# Reshaping an antibody against a DUF3489 domain

Let's start with an antibody Fv modelled against a DUF3489 domain-containing protein from Alphaproteobacteria. Every structure and binding effect here is computed, not measured.

Target: MSRLHLSEPETKSKMVTKQQTLIDMLKRQQGATLDEIVEATGWQKHTARGAMSGALKKRLGHLISSEKEERGRVYRIEEA

Starting design: VH: EVQLQESGAELMKPGASVKISCKATGYTFTGNYIEWIKQRPGHSLEWIGEIKPSSGRTYYNEKVKGKVTFTADASSNTAYMQLSSLTSEDSAVYYCARKNSAIDYWGQGTTLTVSS VL: DIELTQSPATLSVTPGDSVSLSCRASQSVSVLLHWYQQKSHESPRLLIKYANKLESGIPSRFSGSGSGTDFTLSINSVETEDFGVYFCQQSGSSLPTFGGGTKLDIK

Folding the sequences together gives this model.
């Protein structure tokens, strides 16, 4: 545990991780294709796939579905 | 070259219905969502919704459910938006646009005027 | 709904000036924020996607920065063709929303 309870003003910007960008994209009802994820995050395709299978699916427990559409395979986080 | 050509300006009475067309050329029509956006003078741009032409899948802004219907005809590369029960609040320019990650190509806009 | 607040509403400058336009989101949109230019009597034109990625064909004097809730569009050495209205738009939720716009006027 690296921090105790803190009370700070809401004046500071929070840094946004590429993982949070991926989560935000996949939580949309439209989902995202791999190409869209790569473009938004700056990752290579294999890194984006690993983030979905490793960090999101295995470590954070998100339920990720995919469906093939004409624009490519679309990934979504399913709500429990 | 990607182009989205909308139908011409419309002058309508309250209570009527109107159907705006959007013909796409220069890319594979079924490969991208078609966005519909409303622009009223003095107001921000408002997303109305989108349609995936290949499947007919639609997403609508909750504020316009019951007012708006999207369709698409893949054989003619044309998307349609129908507005029903028109009021003066529907007077605006309506854009169709292609989404490719962001909204990268916009039609020229269709001006709809609803007056009594 | 995620509200986008653009400031200033109008910015008057002389060609050659450098400017920054602000877009603030009511909640984080990560980097899922895009910028458009709309000149008088024209359709919007995509300038920047994903906060800082310049669209093909857009002059390099345009740049974007920011993440989360605070975003900036910068124009280095404004040219006469740059006058018009600039909109931000978020795609960080299922409902895309636009800012109210910043009008860039000649001083």
């Amino acid at each position: 545990m690296s921090r105790l309870h803190l009370s700070e003003p809401e004046t500071k910007s929070k840094m946004v991780t590429k993982q949070q960008t991926l989560i935000d994209m996949l939580k949309r009802q439209q989902g995202a294709t791999l190409d869209e994820i790569v473009e938004a995050t700056g990752w290579q395709k294999h890194t984006a796939r690993g983030a979905m299978s490793g960090a999101l699916k295995k470590r954070l427990g998100h339920l990720i579905s995919s469906e093939k559409e004409e624009r490519g395979r679309v990934y979504r986080i399913e709500e429990a | 070259e990607v182009q989205l050509q909308e139908s011409g300006a419309e002058l309508m009475k309250p209570g009527a219905s109107v159907k705006i067309s959007c013909k796409a050329t220069g890319y594979t029509f079924t490969g991208n969502y078609i966005e519909w956006i409303k622009q009223r003078p003095g107001h921000s741009l408002e997303w109305i919704g989108e349609i995936k032409p290949s499947s007919g899948r639609t997403y609508y802004n909750e504020k316009v459910k019951g007012k708006v219907t999207f369709t698409a005809d893949a054989s003619s590369n044309t998307a349609y938006m129908q507005l029903s029960s028109l009021t003066s609040e529907d007077s605006a320019v309506y854009y169709c646009a292609r989404k490719n990650s962001a909204i990268d190509y916009w039609g020229q806009g269709t001006t709809l005027t609803v007056s009594s | 709904d995620i509200e986008l607040t653009q400031s200033p509403a109008t910015l008057s400058v002389t060609p050659g000036d450098s400017v920054s336009l602000s877009c603030r989101a009511s909640q984080s949109v990560s980097v899922l924020l895009h910028w458009y230019q709309q000149k008088s009597h024209e359709s919007p034109r995509l300038l920047i996607k994903y906060a800082n990625k310049l669209e093909s064909g857009i002059p390099s004097r345009f740049s974007g920065s920011g993440s989360g809730t605070d975003f900036t569009l910068s124009i280095n050495s404004v040219e006469t063709e740059d006058f018009g209205v600039y909109f931000c738009q978020q795609s960080g939720s299922s409902l895309p929303t636009f800012g109210g716009g910043t009008k860039l006027d000649i001083k």

Numbering is sequential along each chain. H: and L: mark the antibody's heavy and light chains, and unprefixed residues are the target's.

The light chain lies against the target's helices, with L:Leu32 on Thr21, Asp24 and Met25, and L:Tyr50 on Glu39 and Ala40. Both chains hold the loop from Arg28 to Gln30, and the heavy chain also reaches Glu69, Glu70 and Arg71. We judge each step against the baseline, the best design so far.

## Step 1

Together, L:serine 30 to lysine, L:valine 31 to leucine and L:tyrosine 50 to lysine appear to compromise predicted binding severely. The original residues touch Thr21, Asp24, Glu39 and Ala40. Lysines might seem suited to those acids, but the variant finds no reliable pose, and we can't single out a cause.

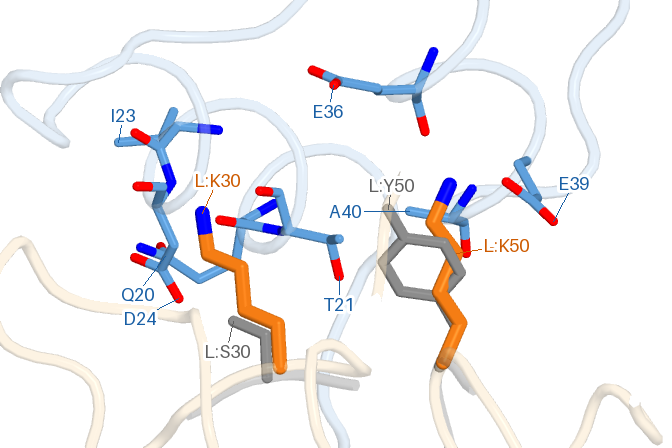
L:Ser30 and L:Tyr50 to lysine near Asp24 and Glu39, overlaid on the earlier pose, with old side chains gray, new ones orange and target residues blue. Only one of the repeated predictions is pictured each time, with dashes for its possible hydrogen bonds; some don't hold up in repeat predictions, and the text doesn't count them.

## Step 2

If we introduce H:serine 101 to phenylalanine and L:glycine 92 to alanine, binding is predicted to improve. The serine's hydrogen bond to Glu39 gives way to a ring lying across Asp35, Glu36 and Glu39. Even acidic side chains have carbon stems to cover, which may explain the gain. L:Ala92 only grazes the target, though neither replacement is tested alone. Both enter the baseline.

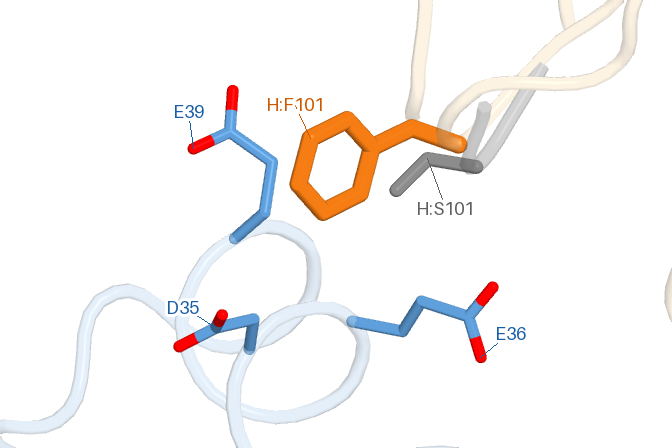
H:Ser101 to phenylalanine, with Asp35, Glu36 and Glu39.

## Step 3

The binder bearing L:tyrosine 50 to histidine is expected to engage the target far less tightly. Histidine still rests on Glu39 and Ala40, and L:Lys53 gains a hydrogen bond to Glu39's backbone, so the contacts don't explain the loss. Perhaps a smaller, more polar ring covers this patch poorly.

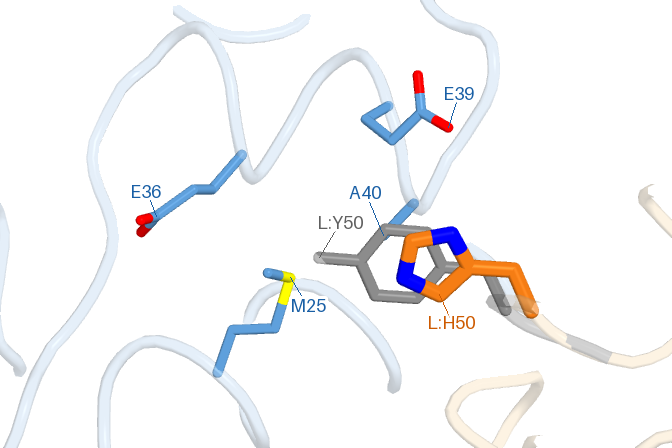
L:Tyr50 to histidine, with Glu39 and Ala40.

## Step 4

The computed effect of H:tyrosine 33 to phenylalanine, L:serine 30 to tyrosine and L:valine 31 to isoleucine is a large reduction in binding. No dependable pose emerges. H:Tyr33 has no stable contact in this baseline, whereas both light-chain positions touch Thr21, so crowding there is one possibility.

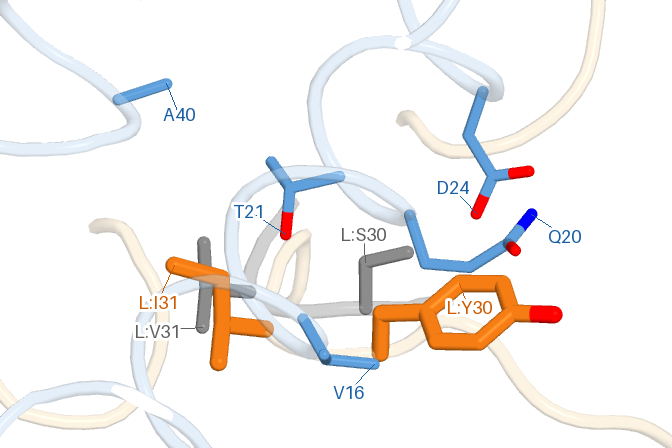
L:Ser30 to tyrosine and L:Val31 to isoleucine, with Thr21 and Asp24.

## Step 5

For L:serine 30 to asparagine with L:alanine 92 to tyrosine, the predicted outcome is a loss. Locally things look attractive: asparagine hydrogen-bonds to Thr21 as well as Asp24, and tyrosine leans on Asp24. But H:Glu50 loses its hydrogen bond to Gln30, and H:Arg57 its salt bridges to Glu67 and Glu69. Those distant costs may outweigh the gains.

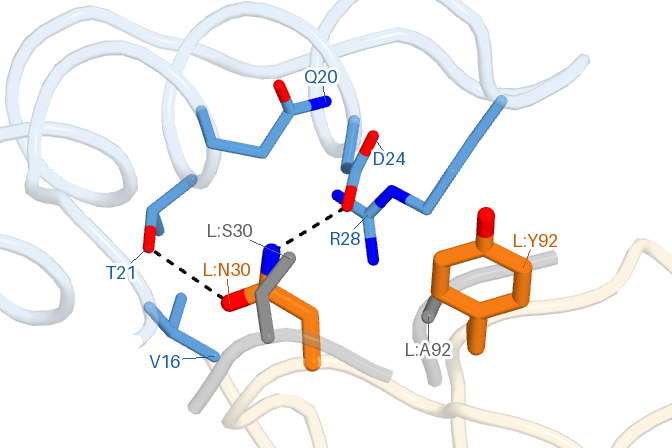
L:Ser30 to asparagine and L:Ala92 to tyrosine, with Thr21, Asp24 and Arg28.

## Step 6

In the model, L:leucine 32 to tyrosine appears to damage binding badly. Leucine nestles against Thr21 and Met25, while tyrosine hydrogen-bonds to Arg28 in a different binding pose. The larger, polar ring probably doesn't fit the leucine's seat.

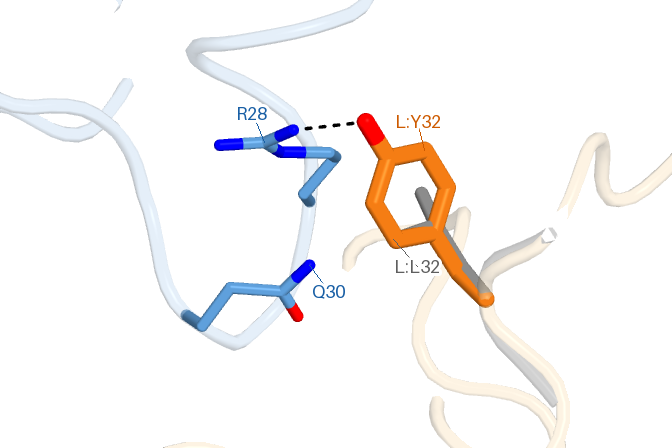
L:Leu32 to tyrosine, with Arg28 and Gln30, the old binder overlaid on the new pose.

## Step 7

With H:lysine 52 to arginine, H:arginine 57 to alanine and L:tyrosine 50 to phenylalanine, we expect binding to weaken. H:Arg52 takes over the salt bridges to Glu67 and Glu69 that H:Arg57 gives up, and L:Phe50 adds contact with Met25. However, H:Tyr59 loses its hydrogen bond to Gln29, and H:Lys99 approaches the similarly charged Arg28. Any of the replacements could be responsible.

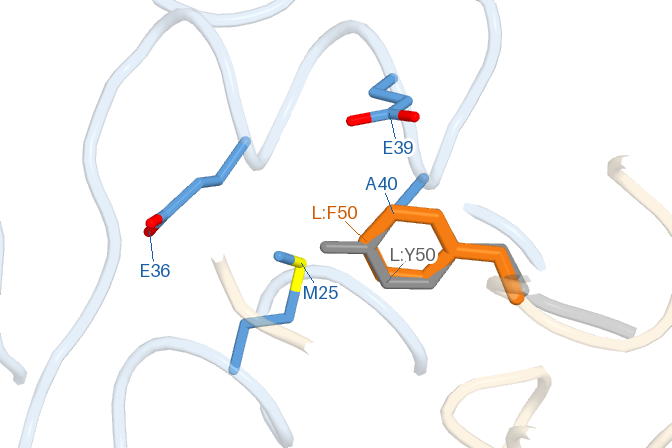
L:Tyr50 to phenylalanine, with Met25, Glu39 and Ala40.

## Step 8

The binder carrying H:glycine 31 to alanine is predicted to hold about as tightly as the baseline. Either residue merely brushes Glu70 and Arg71, so the added methyl seems to have little to do. We keep glycine.

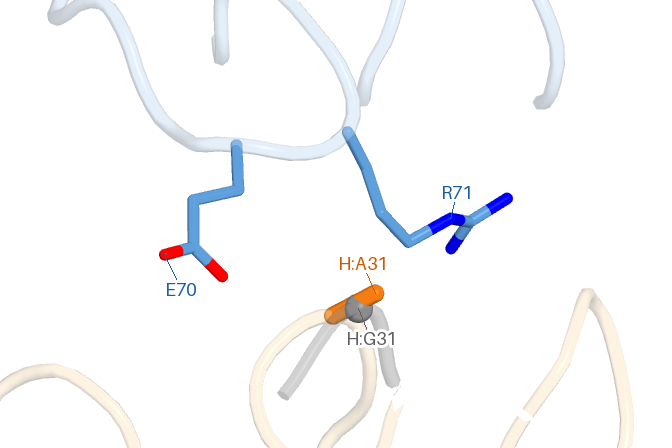
H:Gly31 to alanine, with Glu70 and Arg71.

## Step 9

The modelled effect of H:threonine 28 to leucine is roughly neutral. Threonine skims Glu70, and leucine finds no lasting partner. H:Tyr33 gains contact with Arg71 and H:Ser54 with Glu70, without evident benefit, so the baseline stands.

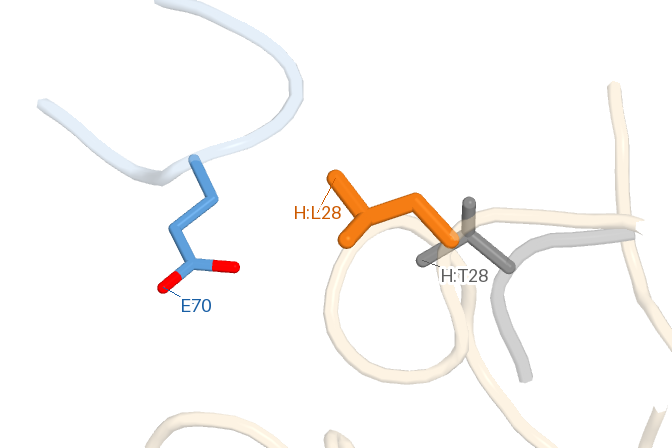
H:Thr28 to leucine, with Glu70.

## Step 10

For H:glycine 31 to serine, L:serine 30 to threonine and L:leucine 95 to threonine, the predicted outcome is an improvement. L:Thr30 trades a hydrogen bond with Asp24 for one with Thr21 and also touches Gln20, while H:Tyr33 settles onto Arg71. The other replaced positions make little or no contact. Threonine's extra methyl may fit the helix snugly, but credit belongs to the group, which we carry forward.

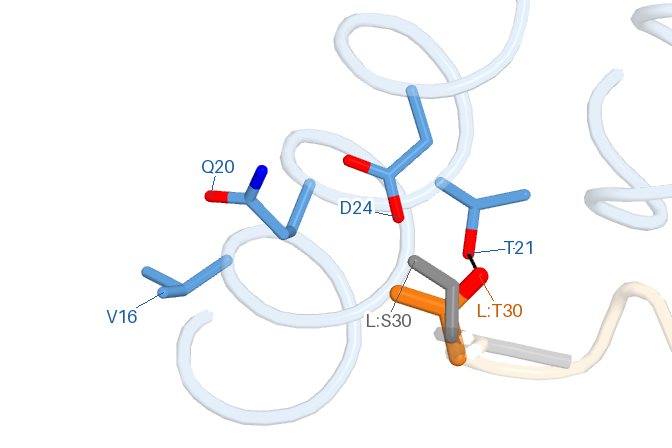
L:Ser30 to threonine, with Gln20, Thr21 and Asp24.

## Step 11

Computationally, L:leucine 32 to valine with L:serine 93 to valine appears to undermine binding heavily. L:Val32 scarcely reaches Thr21 and Met25, and position 93 stays at the fringe of Arg28. Taken with step 6, this suggests leucine's size suits its spot.

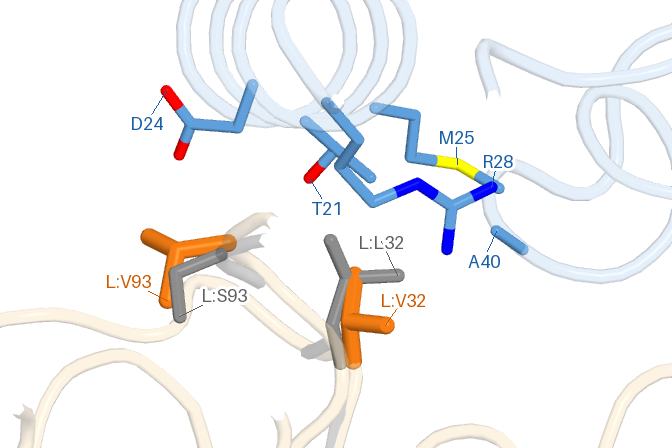
L:Leu32 and L:Ser93 to valine, with Thr21, Met25 and Arg28.

## Step 12

If we make H:tyrosine 59 to phenylalanine, H:phenylalanine 101 to isoleucine and L:threonine 30 to arginine, predicted binding falls steeply. We remove the hydroxyl that bonds to Gln29's backbone, the ring on the acidic helix and the threonine against Thr21. No convincing pose remains to tell us which matters most.

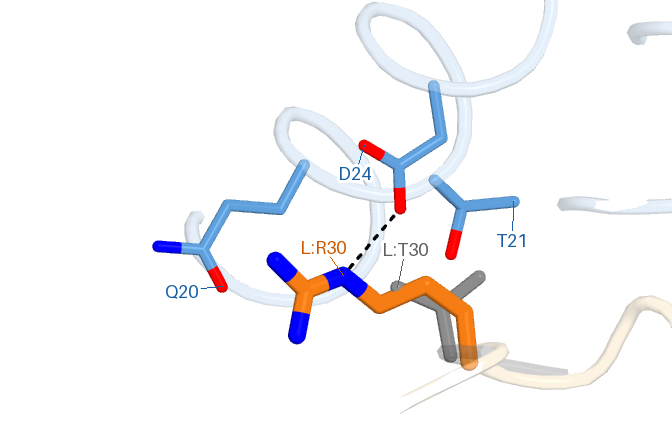
L:Thr30 to arginine, with Gln20, Thr21 and Asp24.

## Step 13

The binder with H:glutamate 50 to threonine and H:phenylalanine 101 to arginine is modelled as engaging much less tightly. Arginine forms a salt bridge with Glu39 but leaves Asp35 uncovered, and threonine loses glutamate's hydrogen bond to Gln30. An exposed charge pair apparently cannot repay the combined losses.

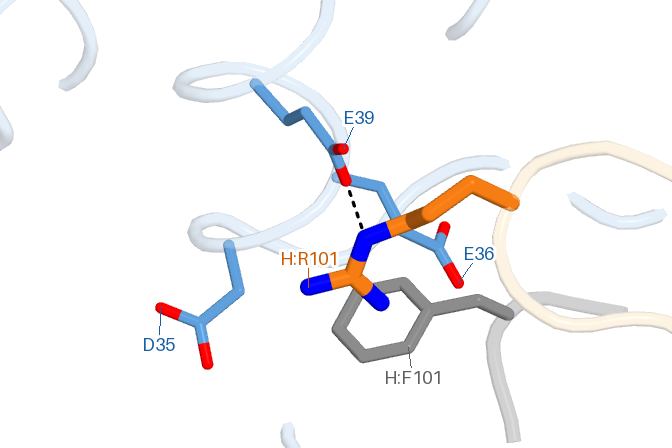
H:Phe101 to arginine, with Asp35, Glu36 and Glu39.

## Step 14

The expected effect of H:serine 31 to lysine, L:alanine 92 to proline and L:serine 93 to glycine is reduced binding. Lysine reaches Glu70 and proline meets Asp24, where their predecessors hardly touched, and glycine remains marginal. As in step 5, though, H:Arg57 loses its salt bridges, and H:Tyr33 also leaves Arg71, which may account for the decline.

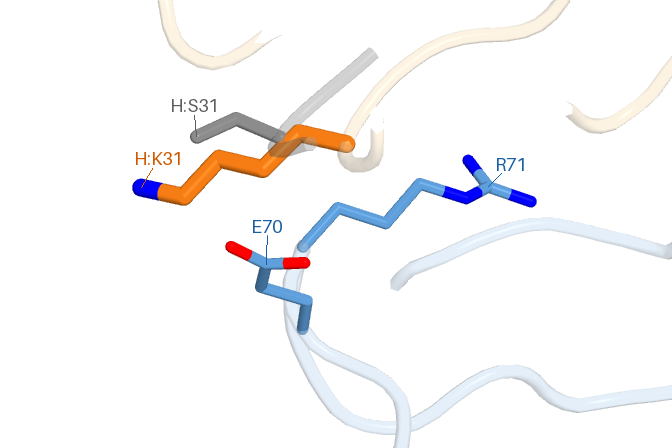
H:Ser31 to lysine, with Glu70 and Arg71.

## Step 15

For H:lysine 52 to aspartate, the computed outcome is better engagement. By now the lysine only brushes Glu69 and Glu70. Aspartate puts a negative charge near Glu69, which should repel, and H:Tyr59 loses its bond to Gln29. Yet H:Tyr33 gains a hydrogen bond to Glu69, so the shorter side chain may be making room for a neighbor. Aspartate joins the baseline.

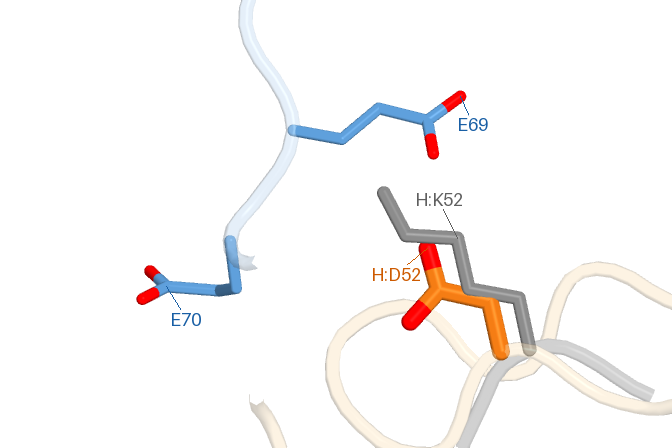
H:Lys52 to aspartate, with Glu69 and Glu70.

## Step 16

In the prediction, L:lysine 53 to histidine appears to be neutral. Histidine keeps the contact with Glu39 and adds a hydrogen bond, while L:Lys49 loses its salt bridge to that residue. These changes may cancel, and we retain lysine.

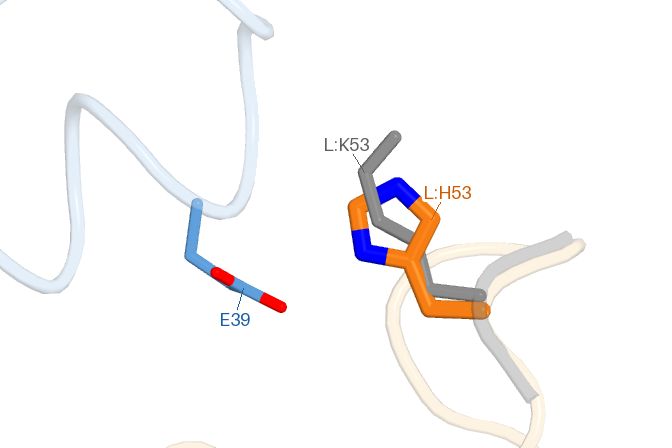
L:Lys53 to histidine, with Glu39.

## What this target wants

The best design comes from step 15. It combines H:Ser31, H:Asp52, H:Phe101, L:Thr30, L:Ala92 and L:Thr95, has a confidently modelled interface, and is predicted to bind far better than the start.

Final design: VH: EVQLQESGAELMKPGASVKISCKATGYTFTSNYIEWIKQRPGHSLEWIGEIDPSSGRTYYNEKVKGKVTFTADASSNTAYMQLSSLTSEDSAVYYCARKNFAIDYWGQGTTLTVSS VL: DIELTQSPATLSVTPGDSVSLSCRASQSVTVLLHWYQQKSHESPRLLIKYANKLESGIPSRFSGSGSGTDFTLSINSVETEDFGVYFCQQSASSTPTFGGGTKLDIK

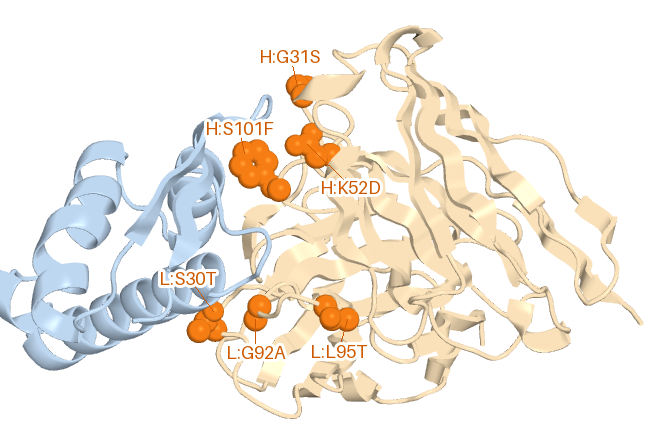
The final complex, target pale blue and binder pale orange, with side chains that differ from the start as orange spheres.

On the helices, the predictions favor close-fitting coverage: leucine at L:32 on Thr21 and Met25, and tyrosine at L:50 on Glu39 and Ala40. With evidence only from combined replacements, they also favor a ring at H:101 and a small hydroxyl side chain at L:30.

Elsewhere, the favored design is largely polar. L:Ser91, L:Ser94, H:Glu50 and H:Tyr59 hold the Arg28 to Gln30 loop, H:Arg57 pairs with Glu67, and a short aspartate at H:52 accompanies H:Tyr33's bond to Glu69.

The predictions argue against resizing L:Leu32, putting histidine at L:50 or, less certainly, adding bulk at L:30. Nor do they reward positive charges added simply because the target is acidic: a new contact may cost more across the interface than it gains locally.